# Editing a nanobody against a Methanoculleus HIT protein

The nanobody covers a surface of the Methanoculleus histidine triad (HIT) protein made of an N-terminal loop, a strand with accessible backbone groups, and a helix that mixes hydrophobic and charged side chains. Nothing here is measured: structures and outcomes alike are computational predictions.

Target: MFGSPHLMFGARLRTNRPGHLLIIPYRHVADFFDATDAELAALLALVREAKTLLDDRFHPDGYNIGVNVRKAAGQTVMHLHLHVIPRYAGDVKDPRGGVRGAVPEKRVY

Starting nanobody: QVQLQESGGGLVQAGGSLRLSCAASGTNFIIYLAGWYRQAPGKERELVAGILRTGVTNYADSVKGRFTISRDNAKNTVYLQMNSLKPEDTAVYYCAVRVLDGRTLAGSYTYWGQGTQVTVSS

Predicted complex (target, then binder):
């Protein structure tokens, strides 16, 4: 399976929850920094794919895109997951900081 | 559920052309990734070409410049135009698609066609 015919782009889309897409390499690679150049290219192509799919269905006002790398950054499944999270005006009280909110006391400058 | 119907295979002389088609049917699905694979006798199944819904393509080195993958999203159909065919291209060709639910984008399932024989004679 992992070296199988499913690897035409080296990665796949999956739904985390309605409107939250994940992009996952077919190869079992835990660390984003261990992905091959081909896998990185596939991840980026699928980020654009995810955007068009989300735009067509959910009409988001913005996106957060990110990867949790290793336990200290909250990685719980040791298989690389690139997150595409649609955002909507008003979905949180204060959206400033975005991905910086991974360290709450440093969310804003 | 998604069903795939492949067509367009057959016998052709070297240097000739064939066009394979793969029509997908079902309810509430979106094909985000489609491709063609082939398996020659005694060999492992290999990727020939793939295409994203956005039109980004990928090709095996052995077919670059000779084969063109395309898709018609309105018809849920994937095509493989095979030009300048060589005896080495002889194989069973399989269509494969990865789909998401058309409303929620839930799931991520792969469906395979039954295969169509392509035979290239000298």
């Amino acid at each position: 399976m992992f070296g199988s015919p499913h690897l035409m782009f080296g990665a796949r889309l999956r739904t985390n929850r309605p409107g939250h897409l994940l992009i996952i390499p077919y190869r079992h690679v835990a660390d984003f920094f261990d992905a091959t150049d081909a896998e990185l290219a596939a991840l980026l192509a699928l980020v654009r794919e995810a955007k068009t799919l989300l735009d067509d269905r959910f009409h988001p006002d913005g996106y957060n895109i990110g990867v949790n790398v290793r336990k200290a950054a909250g990685q719980t499944v040791m298989h690389l997951h690139l997150h595409v999270i649609p955002r909507y005006a008003g979905d949180v009280k204060d959206p400033r900081g975005g991905v910086r909110g991974a360290v709450p006391e440093k969310r804003v400058y | 559920q998604v069903q795939l119907q492949e067509s367009g295979g057959g016998l052709v002389q070297a240097g000739g052309s064939l066009r394979l088609s793969c029509a997908a049917s079902g309810t509430n699905f979106i094909i985000y990734l489609a491709g063609w694979y082939r398996q020659a006798p005694g060999k492992e199944r290999e990727l020939v070409a793939g295409i994203l819904r956005t039109g980004v393509t990928n090709y095996a080195d052995s077919v670059k410049g000779r084969f063109t993958i395309s898709r018609d999203n309105a018809k849920n159909t994937v095509y493989l135009q095979m030009n300048s065919l060589k005896p080495e291209d002889t194989a069973v060709y399989y269509c494969a698609v990865r789909v998401l639910d058309g409303r929620t984008l839930a799931g991520s399932y792969t469906y395979w066609g039954q295969g169509t024989q392509v035979t290239v004679s000298s």

Numbering is sequential along each chain, with no antibody scheme. Residues are the binder's unless labelled as the target's. Each mutant is made from the best design so far, and its edits carry forward only where stated.

## L to R at position 52, L to W at 105, A to G at 106

L52 rests on target F9, A45 and L46. L105 meets target L21, L53, R57 and F58, and both its backbone and that of A106 hydrogen-bond to target T15. This mutant is predicted to bind far more weakly than the starting design. Its placement is too uncertain to read contacts, though a charge in L52's hydrophobic site could be costly.

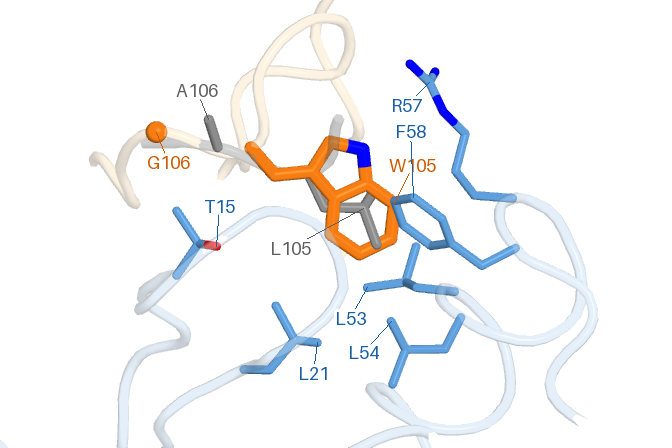
L to W at position 105 and A to G at 106 near target T15, L21 and F58, with old side chains gray, new ones orange and target residues blue. Each close-up shows one of several predicted models, with close polar atoms joined by dashes; the text counts only contacts that most of the models share.

## V to Y at position 56, L to I at 100, R to S at 103

V56 grazes target F9, L100 target L13 and L53, and R103 target R57 and F58. With these edits in place, predicted binding stays about level. Y56 settles against target F9 and A45, and I100 against target L53, but the closer contact brings no clear net benefit.

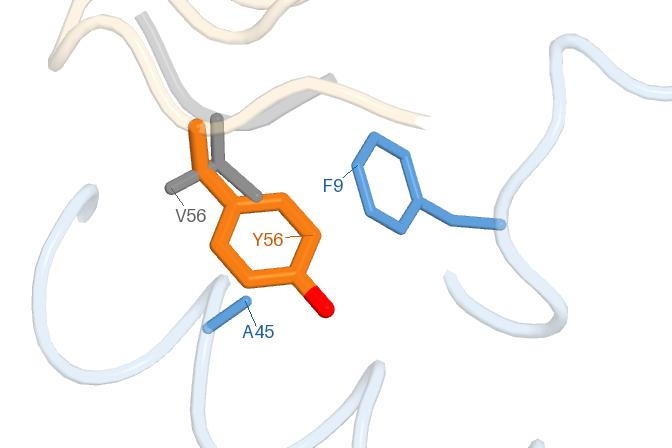
V to Y at position 56, with target F9 and A45.

## T to L at position 54, N to K at 58

In CDR2, T54 hydrogen-bonds to target E49 and touches target T52, while N58 bonds to the target M8 backbone and touches target F9. The pair raises predicted affinity and carries forward.

L54 gives up the side-chain hydrogen bond, keeps the backbone one and reaches target R48. K58 retains the asparagine's contacts, so leucine's broader coverage of the helix is the likelier cause, although neither edit is tested alone.

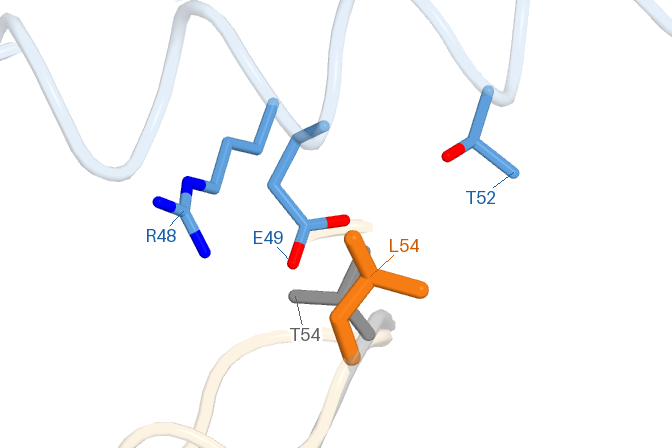
T to L at position 54, with target R48, E49 and T52.

## R to E at position 98, T to D at 110

In CDR3, R98 bonds to target Y26 but lies close to target R12, another positive charge. T110 has no steady contact. Against the best design so far, this mutant is predicted to be better, and both edits are kept.

E98 and D110 each form a salt bridge with target R12, and D110 also hydrogen-bonds to target S4. Replacing charge repulsion with attraction probably explains the gain.

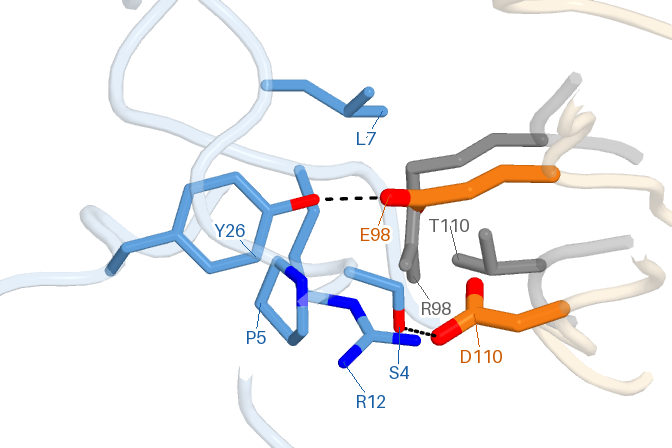
R to E at position 98 and T to D at 110, with target S4, R12 and Y26.

## L to Q at position 33, V to S at 56, S to P at 108

L33 touches target F9, which V56 only brushes, and S108 hydrogen-bonds to target R12 and L13. This mutant is predicted to bind more strongly than the best design so far, and all its edits carry forward.

Q33 hydrogen-bonds to target Y26 and the target A11 backbone, S56 meets target F9, and P108 lies along target R12 to R14. Glutamine's polar reach and proline's stiffening of CDR3 may both help. In this design, E98 and D110 no longer show their salt bridges.

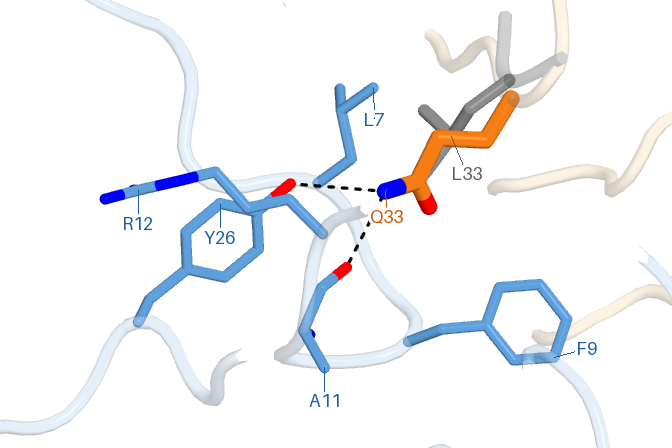
L to Q at position 33, with target L7, F9, A11 and Y26.

## K to Y at position 58, P to M at 108

K58 lies against target M8 and F9, and P108 along the strand. With these edits in place, predicted binding falls sharply. Y58 loses target F9, M108 loses target L13, and G107 loses its backbone pairing with target T15. Proline may have been holding that stretch in register.

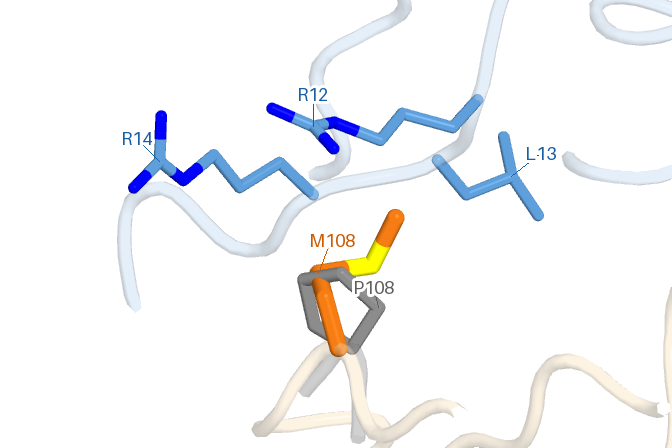
P to M at position 108, with target R12, L13 and R14.

## L to Y at position 52, L to W at 105

L52 contacts target F9, L46 and E49, while L105 nestles among target L53, L54, R57 and F58. These edits greatly lower predicted affinity. Both rings touch more of the target, so the contacts do not explain the loss, though crowding of leucine-sized sites is possible.

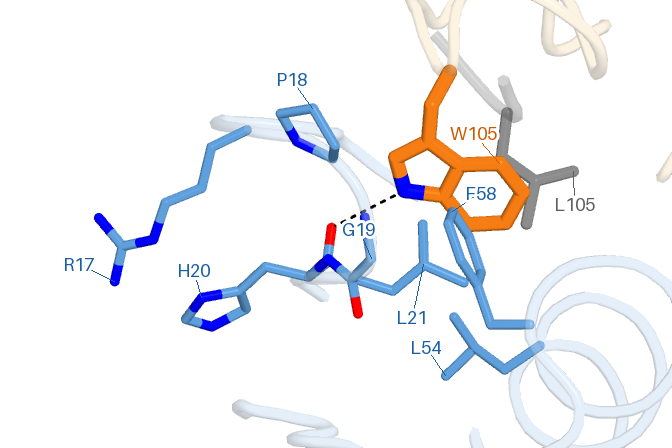
L to W at position 105, with target P18, L21, L54 and F58.

## K to R at position 58, E to D at 98

K58 touches target M8 and F9, and E98 touches target L7 and hydrogen-bonds to target Y26. Against the best design so far, the prediction is worse. R58 adds a bond to the target M8 backbone, but D98 shifts to target P5 and H6. Aspartate keeps the charge yet may be too short to reach target Y26.

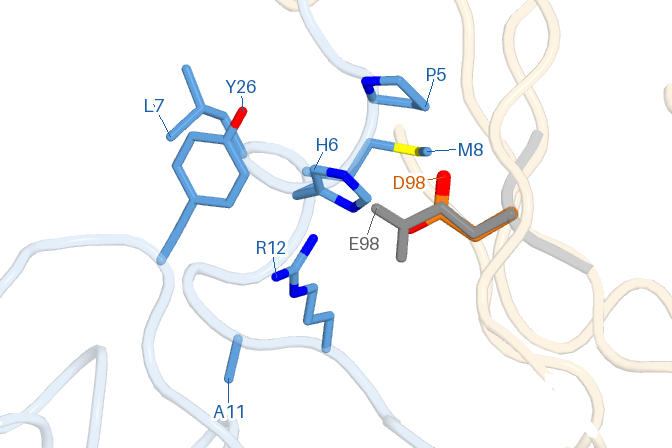
E to D at position 98, with target P5, H6, L7 and Y26.

## I to V at position 30, L to Y at 100

I30 rests on target L53, and L100 skims target L13, T15 and L53. This mutant is expected to bind far more weakly than the best design so far. V30 hardly reaches the helix. Y100 bonds to the target L13 backbone while Y32 loses its own bond there, suggesting that the new ring displaces it.

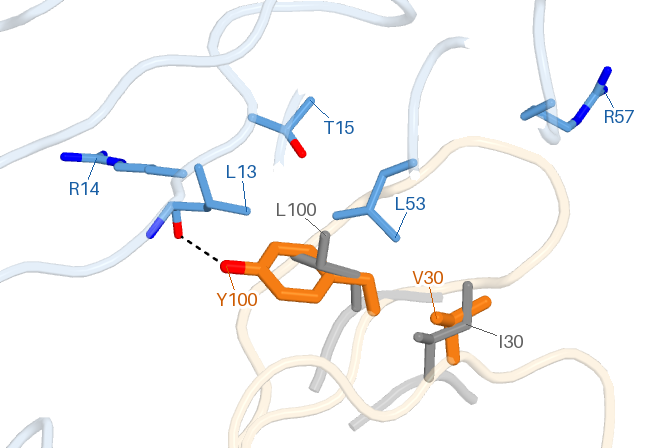
L to Y at position 100 and I to V at 30, with target L13 and L53.

## Q to A at position 33, D to S at 110

Q33 hydrogen-bonds to target A11 and Y26, and D110 to target S4. With these edits in place, predicted binding falls. A33 still touches target L7, and S110 target P5, but the old hydrogen bonds are gone, which plausibly accounts for the decline.

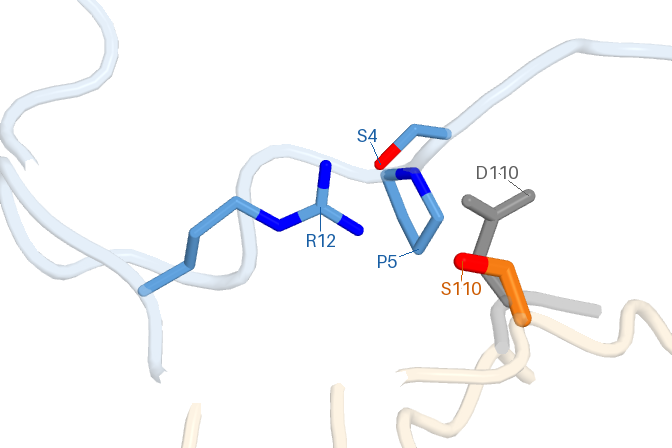
D to S at position 110, with target S4, P5 and R12.

## K to F at position 58, E to F at 98

K58 meets target M8 and F9, and E98 target L7 and Y26. The phenylalanines lower predicted affinity by a wide margin. F58 keeps only target F9, F98 moves to target M8, and Q33 loses its hydrogen bonds. A nonpolar ring probably disrupts the polar network around target Y26.

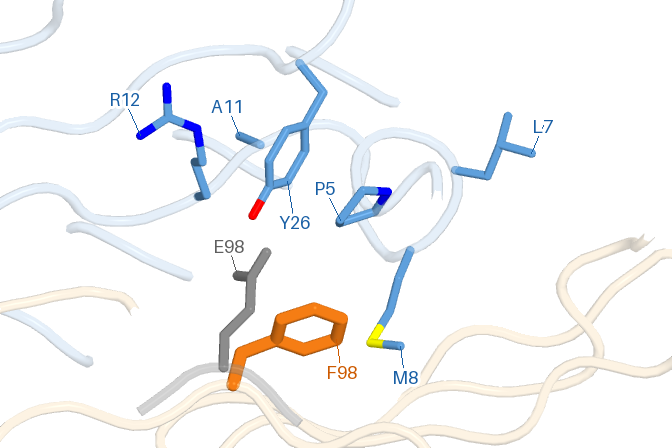
E to F at position 98, with target L7, M8 and Y26.

## L to E at position 54, L to I at 105, G to N at 107

L54 covers target R48, E49 and T52, while the backbones of L105 and G107 bond to target T15. Compared with the best design so far, this mutant is computed to be worse. E54 withdraws from the helix, perhaps repelled by target E49. I105 stays in its hydrophobic site, but neither it nor N107 bonds to target T15.

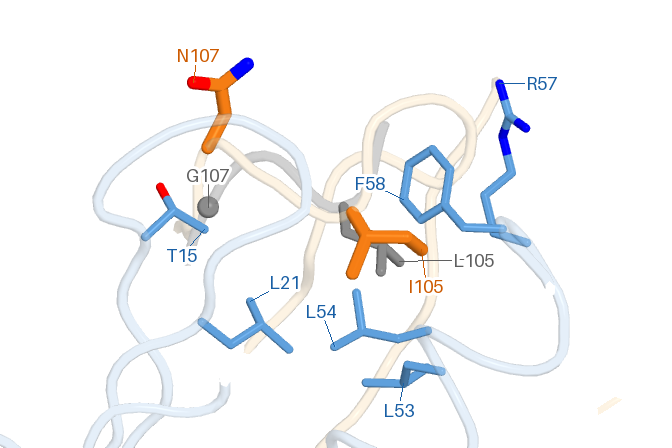
L to I at position 105 and G to N at 107, with target T15, L21 and F58.

## G to R at position 35, T to N at 57

G35 only grazes target L7, and T57 target F9. This mutant is predicted to bind much more weakly than the best design so far. N57 changes little. R35 bonds to target Y26, but Q33 loses target L7 and Y37 its bond to target H6, so arginine may crowd its neighbours.

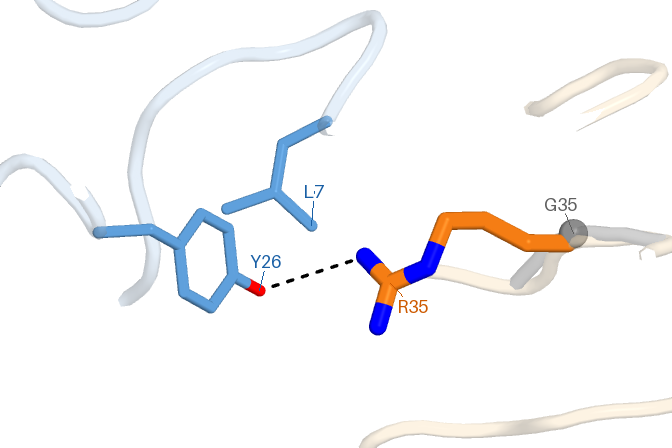
G to R at position 35, with target L7 and Y26.

## G to L at position 50, L to G at 105, G to V at 107

G50 brushes target M8 and F9, L105 sits against the helix, and G107 pairs with target T15. With these edits in place, predicted binding drops steeply. L50 presses on the target loop, but L47 loses its hold there. G105 vacates the hydrophobic site and V107 loses the pairing. Any of these losses could matter.

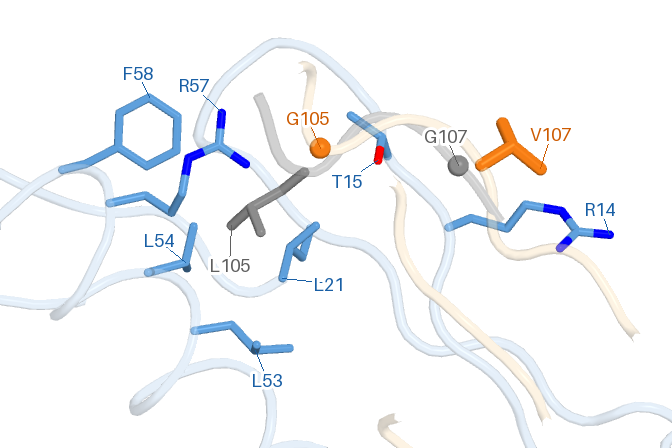
L to G at position 105 and G to V at 107, with target R14, T15 and F58.

## Y to F at position 32, L to P at 54

Y32 bonds to the target L13 backbone, and L54's backbone bonds to target E49. The edits sharply reduce predicted affinity. Both bonds vanish, as expected when phenylalanine lacks the hydroxyl and proline the backbone NH, and P54 keeps no steady contact. Either edit could be responsible.

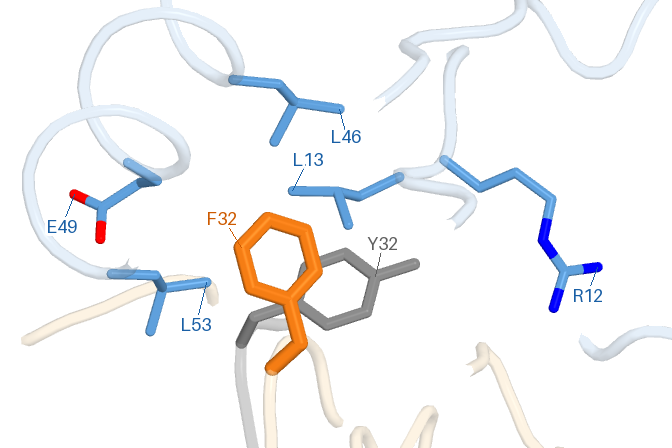
Y to F at position 32, with target R12, L13 and L46.

## Y to F at position 59, L to Y at 100

Y59 lightly touches target M8, and L100 target L13, T15 and L53. Against the best design so far, the prediction is far worse. F59 stays peripheral, while Y100 again takes over Y32's bond to target L13, making it the likelier cause.

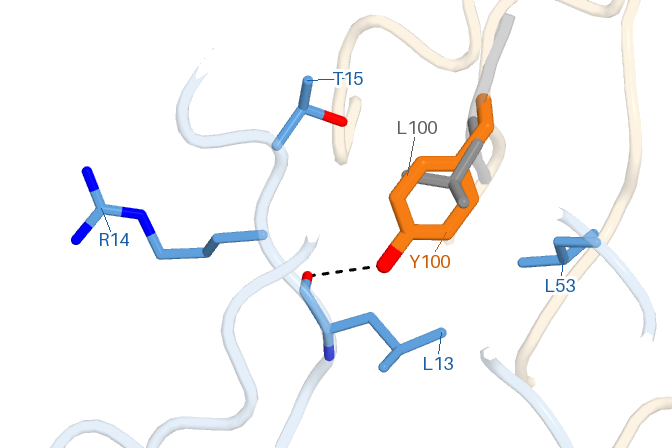
L to Y at position 100, with target L13, R14, T15 and L53.

## L to Y at position 100, G to E at 102, G to T at 107

L100 makes only glancing contact, G102's backbone bonds to target R57, and G107 pairs with target T15. This mutant is expected to bind far more weakly than the best design so far.

E102 loses its bond, though T107 still bonds to target T15. Y100 now bonds to the target R14 backbone. As in the other Y100 mutants, Y32 loses target R12, hinting that the ring is too bulky here.

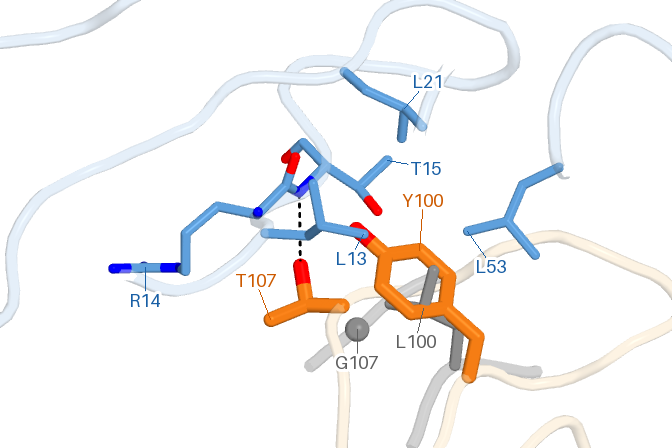
L to Y at position 100 and G to T at 107, with target L13, R14 and T15.

## G to P at position 50, D to T at 110

G50 skims target M8 and F9, and D110 holds target S4 and P5. With these edits in place, predicted binding falls. P50 makes firmer contact, but T110 has no steady partner and Y37 loses its bond to target H6. A looser grip on the N-terminal loop is a likely reason.

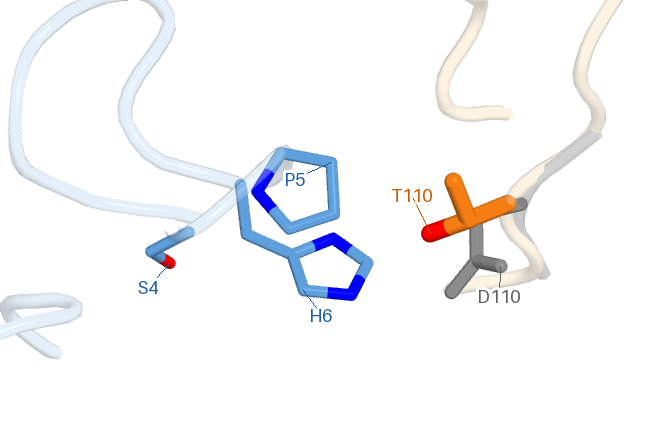
D to T at position 110, with target S4, P5 and H6.

## L to A at position 54, A to G at 106

L54 spans target R48, E49 and T52, while A106 just reaches target T15. The edits lower predicted affinity. A54 keeps only the backbone bond to target E49, suggesting that leucine's side chain matters. G106 has unchanged contacts but could also loosen CDR3.

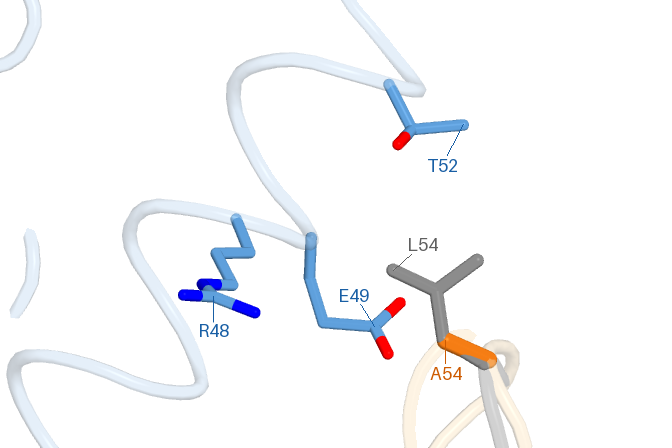
L to A at position 54, with target R48, E49 and T52.

## The best design overall

The best design combines the carried edits, giving Q33, L54, S56, K58, E98, P108 and D110. It is predicted to bind far better than the start, with a confidently modelled interface.

Final nanobody: QVQLQESGGGLVQAGGSLRLSCAASGTNFIIYQAGWYRQAPGKERELVAGILRLGSTKYADSVKGRFTISRDNAKNTVYLQMNSLKPEDTAVYYCAVEVLDGRTLAGPYDYWGQGTQVTVSS

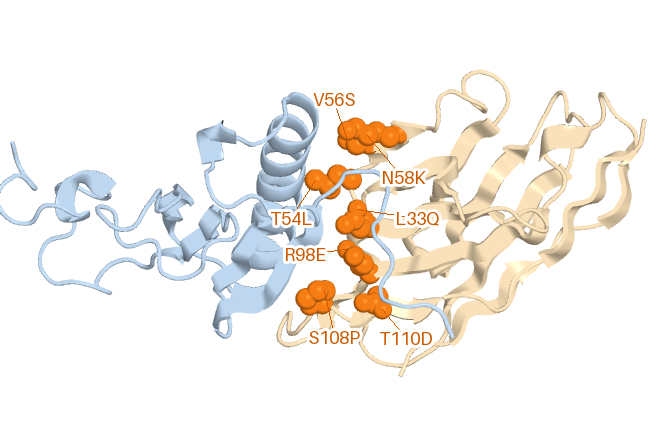
The whole final complex, with the target pale blue, the binder pale orange and side chains that differ from the start as orange spheres.

## What this target wants from a binder

Edits come in groups here, so preferences at single positions are inferences. Along the target helix, the predictions favor medium-sized hydrophobic side chains: leucine at binder positions 52, 54 and 105.

Along the strand, they favor hydrogen bonds to the exposed backbone. Y32 offers its hydroxyl to target L13, and G107 pairs with target T15, perhaps steadied by P108.

Around the N-terminal loop and target R12 and Y26, they favor polar or acidic side chains with enough reach: Q33, E98 and D110. Nearby, K58 covers target M8 and F9.

The predictions disfavor designs with large rings at 52, 58, 98, 100 or 105, arginine at 35 or 98, or replacements for L54 and G107. Extra contacts alone are a poor guide, especially when they come at the cost of a neighbour's hydrogen bond.